# A minibinder against a glycosyl hydrolase family 32 protein

The target was a glycosyl hydrolase family 32 N-terminal domain-containing protein from Bacilli, and the sequence used may cover only one domain.

Target sequence: MEWSREKRYRRIEDVSSEELNALEKQVQESPYRQTFHIQPKTGLLNDPNGFSFYNGKFHLFYQWFPLGPVHGLKYWYHVSSKDLVYWEDEGIGLKPDTKFDSHGVFSGSGFAHDEKLFLFYTGNTRTQQWERIPYQCIAMMDKEGDIEKTEQPFISGSP

Starting binder, 63 residues: SILAEFLRFIENFTPEQREEFLKFILKDPEIAEVFYEFFKEENPDITYEEFIEMLKKMLEEAQ

Folding the sequences together gives this model.
Amino acid sequence: MEWSREKRYRRIEDVSSEELNALEKQVQESPYRQTFHIQPKTGLLNDPNGFSFYNGKFHLFYQWFPLGPVHGLKYWYHVSSKDLVYWEDEGIGLKPDTKFDSHGVFSGSGFAHDEKLFLFYTGNTRTQQWERIPYQCIAMMDKEGDIEKTEQPFISGSP
Amino acid sequence: SILAEFLRFIENFTPEQREEFLKFILKDPEIAEVFYEFFKEENPDITYEEFIEMLKKMLEEAQ
């Protein structure tokens, strides 16, 4: 498959079931599949971030490129553990779904406070000339695992 | 720690970013409480009310 910039930055939600099934088959047949304890159905996990303790569990979020083995539109994939040894697959964590993170959800931190896990992350966007415009953003996860983002970033740009 | 890095992060804001940040914090009490916990680590005797009043004064001086 040829990986144009447009293909690399597609949202997983916009890709046909036929293409997703083909990608899943490629992952299932890959010799590298057996090197990971937790793997999403498609795509590849990258660096972990967002480490925190919340609601009786340790939480970790991997940077995730859902549509292929190449870099592209970045999500966070969520895993949790009670003991830091055995990890549970929680599914998609953060999605690039606002105007402040349209071109990816980048690295961040987690902070548990009261009833919520606060997730601080960099939202990436691109101008028409493909110039990067970052935003510093907050999302909040509740005890049921539902994630909500603030309406605005707390900082435009990078510090 | 993550908290200490976050506080150093805030210190590097431009004046425009600082104003944007202060307006963001003061808008939502739940968010303000999170940042109060970060600030209290370096300033353990400050109350939440004192923290909010400090932020309001900083915003007035920046405008």

The site was a largely hydrophobic strand surface containing target Phe111, Phe118, Phe120, Ile138, Phe154 and Ile155, together with the charged Asp114 and Lys116 and neighbouring loops. Throughout, residues numbered above 100 belong to the target and the rest to the binder.

Binding outcomes were judged from modelled interfaces, so structures and outcomes alike were computed, not measured. Each candidate was made from, and compared with, the best design up to that point, called the baseline.

## Helix contacts across the strand surface

Candidate 1, Phe9Tyr + Phe35Met, was predicted to be strongly deleterious. Phe9 in helix 1 had rested against target Gln136, Phe154 and Pro159, and Phe35 in helix 3 against Phe120 and Ile138. Either the added hydroxyl or the lost ring may have disturbed this packing, but no reliable complex emerged to show which.

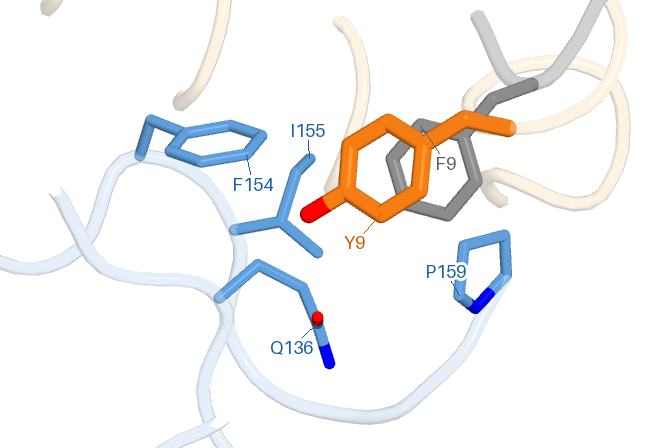
Phe9Tyr overlaid on the baseline pose near target Gln136, Phe154, Ile155 and Pro159, with the old side chain gray, the new one orange and target residues blue. In every panel, a dashed line is a polar contact in that particular model; the description keeps to bonds found in a majority of the models.

Candidate 2, Ile2Leu + Glu20Ile + Glu33Lys + Phe38Met, was predicted to bind much more weakly, and its placement was uncertain. Ile2 had only grazed target Ser109, while Phe38 had covered Phe111 and Phe120. Glu20 in helix 2 had hydrogen-bonded to the side chain and backbone of target Ser156, which an isoleucine side chain cannot do. Any benefit from reversing Glu33's charge beside target Asp114 did not rescue the combination.

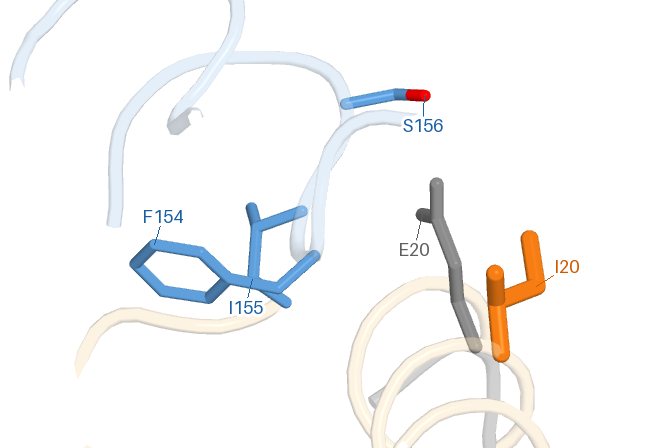
Glu20Ile overlaid on the baseline pose near target Phe154, Ile155 and Ser156.

Candidate 3, Phe38Ile, was predicted to be beneficial and became the baseline. The smaller helix 3 residue kept its contact with target Phe111 and gave up Phe120, while binder Glu37 also reached Phe111. Removing the bulky ring may have let the helix settle more comfortably.

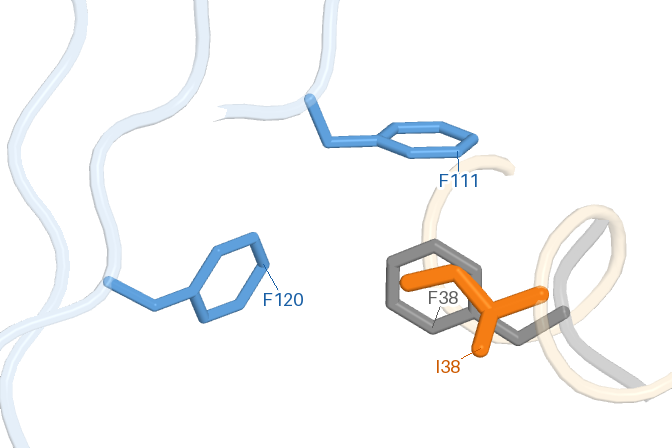
Phe38Ile beside target Phe111 and Phe120.

For candidate 4, Glu20Lys + Glu33Asp + Phe35Trp + Ile38Leu, the prediction was much weaker binding. Lysine cannot accept hydrogen bonds from target Ser156 as glutamate can, and tryptophan may have crowded Phe120 and Ile138. Without a dependable structure, neither effect could be separated from the two milder substitutions.

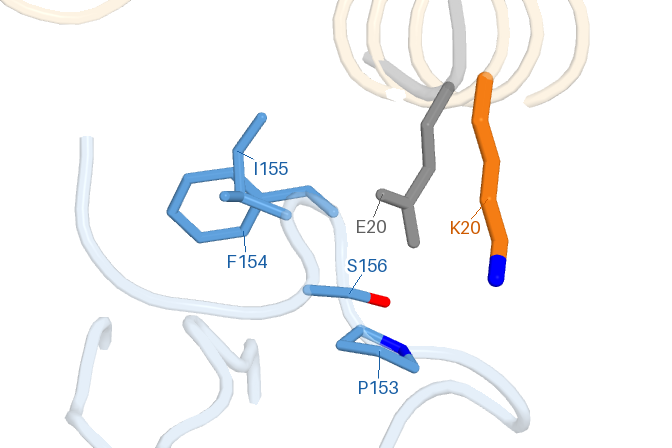
Glu20Lys overlaid on the baseline pose near target Pro153, Phe154, Ile155 and Ser156.

Candidate 5, Glu33Asn + Phe35Ile, was predicted to be strongly deleterious and could not be placed with confidence. Removing a negative charge near target Asp114 should have eased repulsion, so the loss of Phe35's ring against Phe120 and Ile138 was the likelier cause, although it was not isolated.

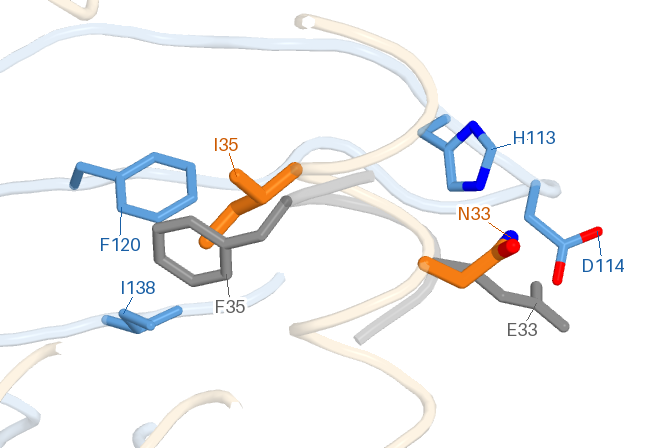
Glu33Asn + Phe35Ile with target His113, Asp114, Phe120 and Ile138.

## Helix 2 and the surface around target Phe154

Candidate 6, Phe24Tyr + Glu41Asp, was predicted to bind more weakly. Phe24 had nestled among target Ile138, Thr150, Pro153 and Phe154, whereas Glu41 in helix 3 had only brushed Phe111. The new contacts were too uncertain to interpret.

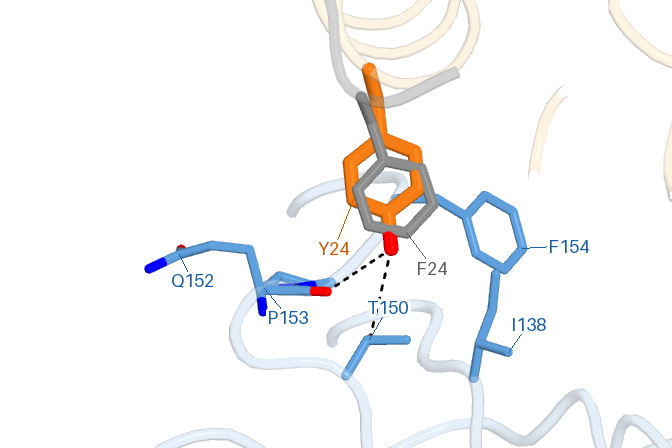
Phe24Tyr among target Ile138, Thr150, Gln152, Pro153 and Phe154.

Candidate 7, Phe13His + Phe24Met, was predicted to be highly deleterious, with no clear binding arrangement. It put a more polar ring in the binder loop that had touched target Ile155 and Pro159, and a flexible chain where Phe24's ring had been. Either could have loosened the hydrophobic packing.

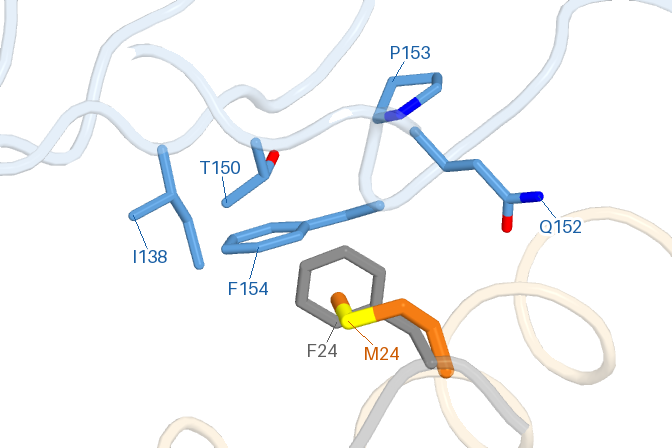
Phe24Met among target Ile138, Thr150, Gln152, Pro153 and Phe154.

Candidate 8 carried Phe24Tyr alone and was predicted to be deleterious. Tyrosine formed hydrogen bonds to target Thr150 and the Gln152 backbone, but lost contact with Ile138. The polar gains apparently did not repay the lost packing.

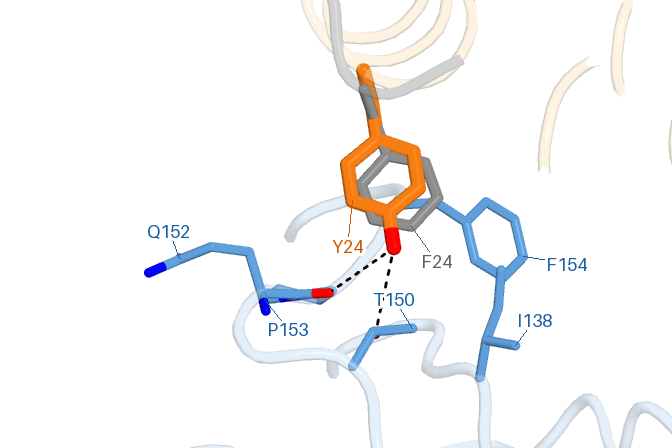
Phe24Tyr with target Ile138, Thr150, Gln152, Pro153 and Phe154.

Much weaker binding was predicted for candidate 9, Phe21Leu. Phe21 in helix 2 had lain against target Phe154 and Ile155, and the variant had no trustworthy placement. Since leucine is also hydrophobic, the ring's size or flat shape probably mattered.

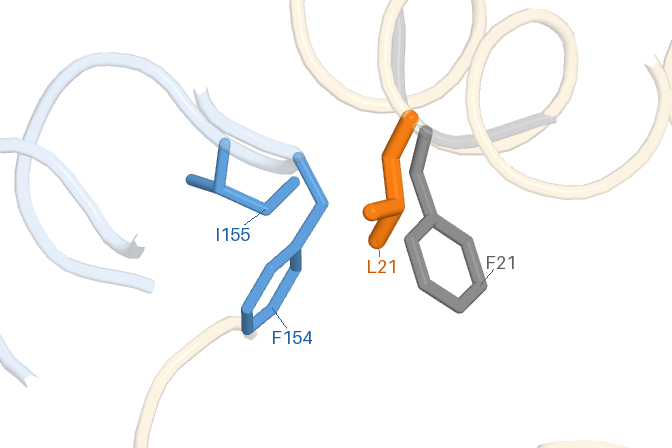
Phe21Leu overlaid on the baseline pose near target Phe154 and Ile155.

## Helix 1 and the patch around target Phe111

Candidate 10, Phe9Met + Thr14Ser, was predicted to bind more tightly, and both substitutions were carried forward. In the Phe38Ile baseline, Phe9 no longer touched the target consistently, whereas Met9 reached Phe154 and Pro159. Loop position 14 made no steady contact before or after. Binder Ile2 gained target Phe111 and Phe120, and Glu5 hydrogen-bonded to Ser109, while Ile31 lost Phe118 and Phe35 lost Ile138. Flexible methionine may have helped helix 1 seat itself, but the serine could also have contributed.

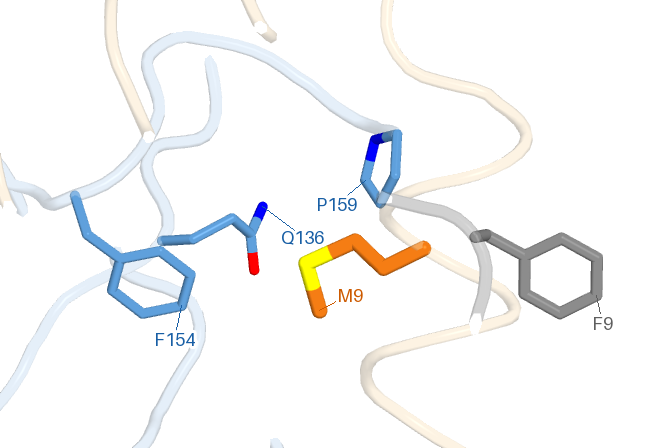
Phe9Met beside target Gln136, Phe154 and Pro159.

Candidate 11, Ile38Lys, was predicted to be strongly deleterious. Ile38 by then touched both target Phe111 and Phe120, but lysine kept only Phe111. Binder Ile2 lost Ser109 and Phe111, and Glu5 lost its hydrogen bond, suggesting that a charge on this aromatic patch also unsettled helix 1.

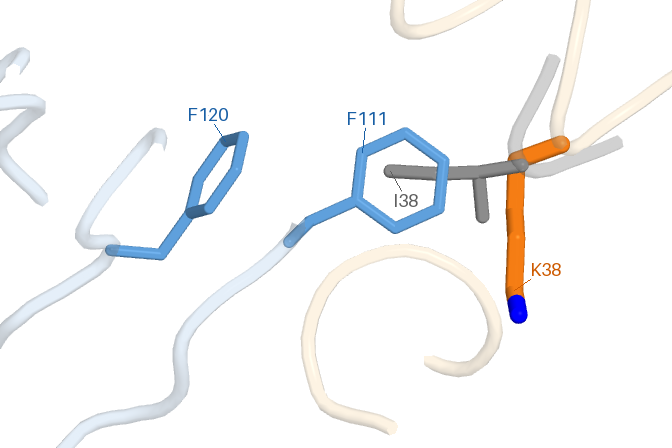
Ile38Lys beside target Phe111 and Phe120.

Candidate 12, Ile2Met, was predicted to be neutral and was not kept. Methionine retained target Phe111 but lost Ser109 and Phe120. The contacts did not explain why this carried no apparent cost.

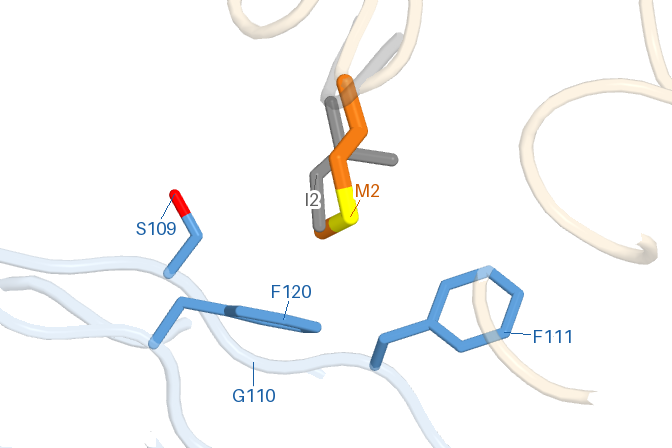
Ile2Met near target Ser109, Gly110, Phe111 and Phe120.

## The target segment from Thr150 to Pro159

Candidate 13, Phe24Tyr, was predicted to be beneficial and became the baseline. Tyrosine made the same hydrogen bonds to target Thr150 and the Gln152 backbone as in candidate 8, this time without losing Ile138. Binder Met9 also gained Gln136, and Glu41 gained Phe111. The intervening Phe9Met + Thr14Ser may have positioned the binder to accommodate the hydroxyl without sacrificing packing.

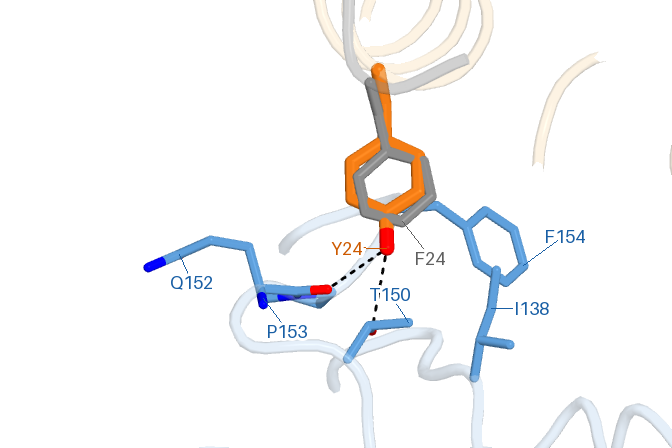
Phe24Tyr beside target Ile138, Thr150, Gln152, Pro153 and Phe154.

Candidate 14, Phe21Leu, was predicted to bind far more weakly. Removing the ring from target Phe154 and Ile155 again left no convincing complex, so this preference held in both backgrounds.

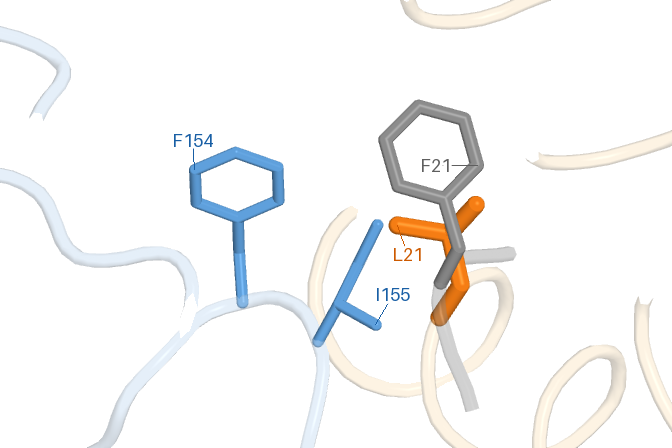
Phe21Leu beside target Phe154 and Ile155.

Weaker binding was predicted for candidate 15, Asn12Gly. Asn12, at the end of helix 1, had leaned on target Pro159, which glycine hardly reached. Glycine's flexibility may also have destabilised the helix.

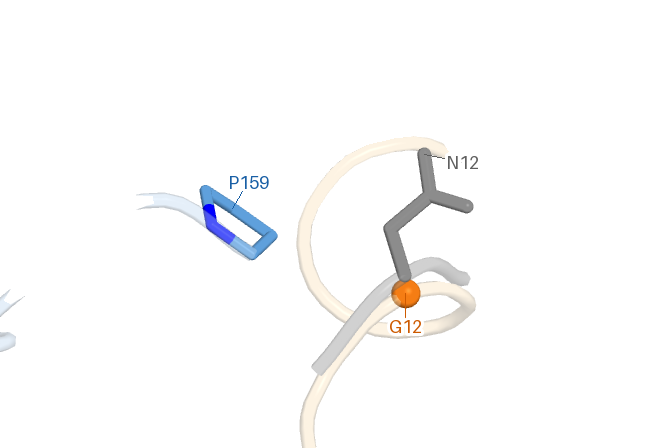
Asn12Gly beside target Pro159.

## The two ends of the interface

Candidate 16, Ile2Met + Glu5Val + Ile10Tyr + Glu37Ala, was predicted to bind more tightly and became the baseline. Met2 preserved the contacts with target Ser109, Phe111 and Phe120, and Ala37 those with Phe111 and His113. Val5 gave up the Ser109 hydrogen bond, and position 10 still made no steady contact. These contacts did not explain the gain. Removing two carboxylates near a hydrophobic patch may have helped, but no single substitution could be credited.

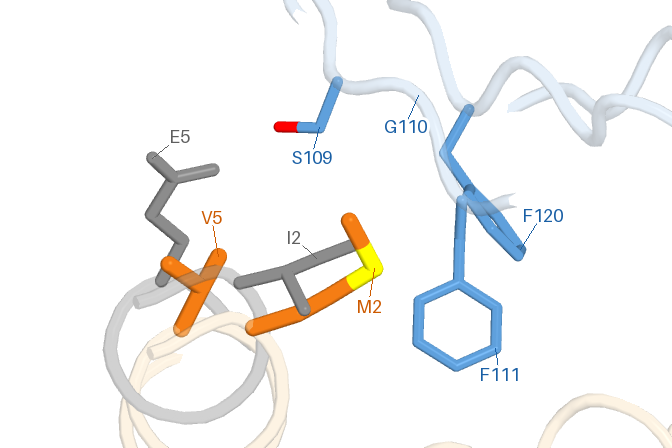
Ile2Met + Glu5Val near target Ser109, Gly110, Phe111 and Phe120.

Candidate 17, Val34Ala, was predicted to be deleterious. Val34 in helix 3 had fitted among target Phe111, His113, Phe118 and Phe120. Alanine reached only Phe118, probably leaving a gap, and binder Glu30 lost its own contact with that ring.

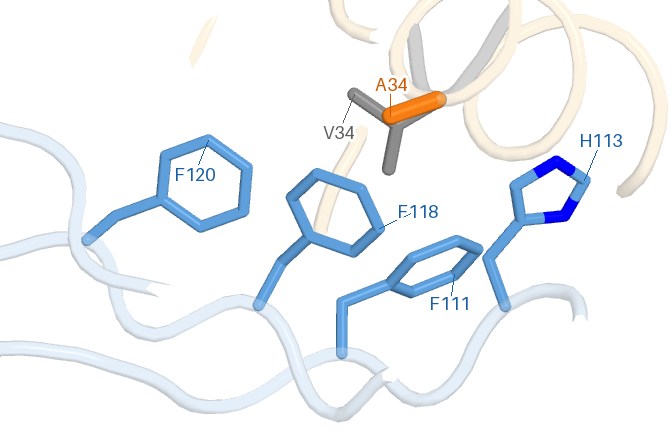
Val34Ala among target Phe111, His113, Phe118 and Phe120.

Candidate 18, Asn12Ile + Gln17His + Phe21Met + Glu41Asp, was predicted to be strongly deleterious. Gln17 in helix 2 had hydrogen-bonded to the target backbone at Ser156 and Ser158, but histidine held only Ser156. Binder positions 9, 12 and 13 all lost Pro159, and the shorter Asp41 lost Phe111. Met21 kept Phe154 and added Ile155, though without a ring. A looser hold on the target loop plausibly contributed.

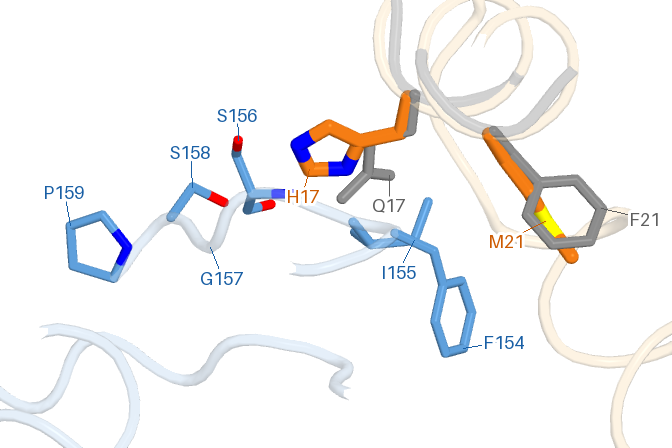
Gln17His + Phe21Met along target Phe154 to Pro159.

## The complete interface

The best design overall was candidate 16, predicted to bind far more tightly than the starting binder, with a confidently modelled interface. It carried Ile2Met + Glu5Val + Phe9Met + Ile10Tyr + Thr14Ser + Phe24Tyr + Glu37Ala + Phe38Ile.

Final binder: SMLAVFLRMYENFSPEQREEFLKYILKDPEIAEVFYAIFKEENPDITYEEFIEMLKKMLEEAQ

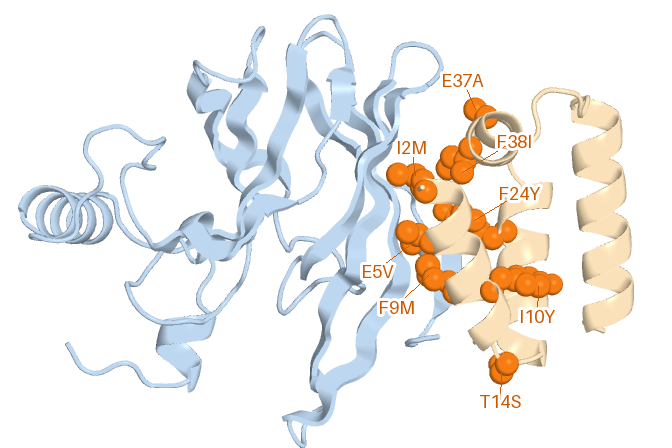
The final complex, with the target pale blue, the binder pale orange and side chains that differ from the start as orange spheres.

The predictions favored closely fitted hydrophobic side chains over target Phe111, Phe118 and Phe120: valine rather than alanine at binder position 34, isoleucine rather than phenylalanine or lysine at 38, and methionine or isoleucine at 2. Phe35 appeared worth keeping, although it was replaced only in combinations. At the rim, Glu30 formed a salt bridge with target Lys116 that was never tested by substitution.

Around target Phe154, they favored phenylalanine at 21, alongside Phe6 and Met9. Tyrosine at 24 helped only once Phe9Met + Thr14Ser was present, and in the final model it kept its hydrogen bonds but no longer touched Ile138. From target Ile155 to Pro159, the favored designs retained hydrogen bonds from Gln17 and Glu20 and packing from Asn12 and Phe13.

The clearest predicted liabilities were leucine in place of the ring at 21, a positive charge at 38, and smaller side chains at 12 and 34.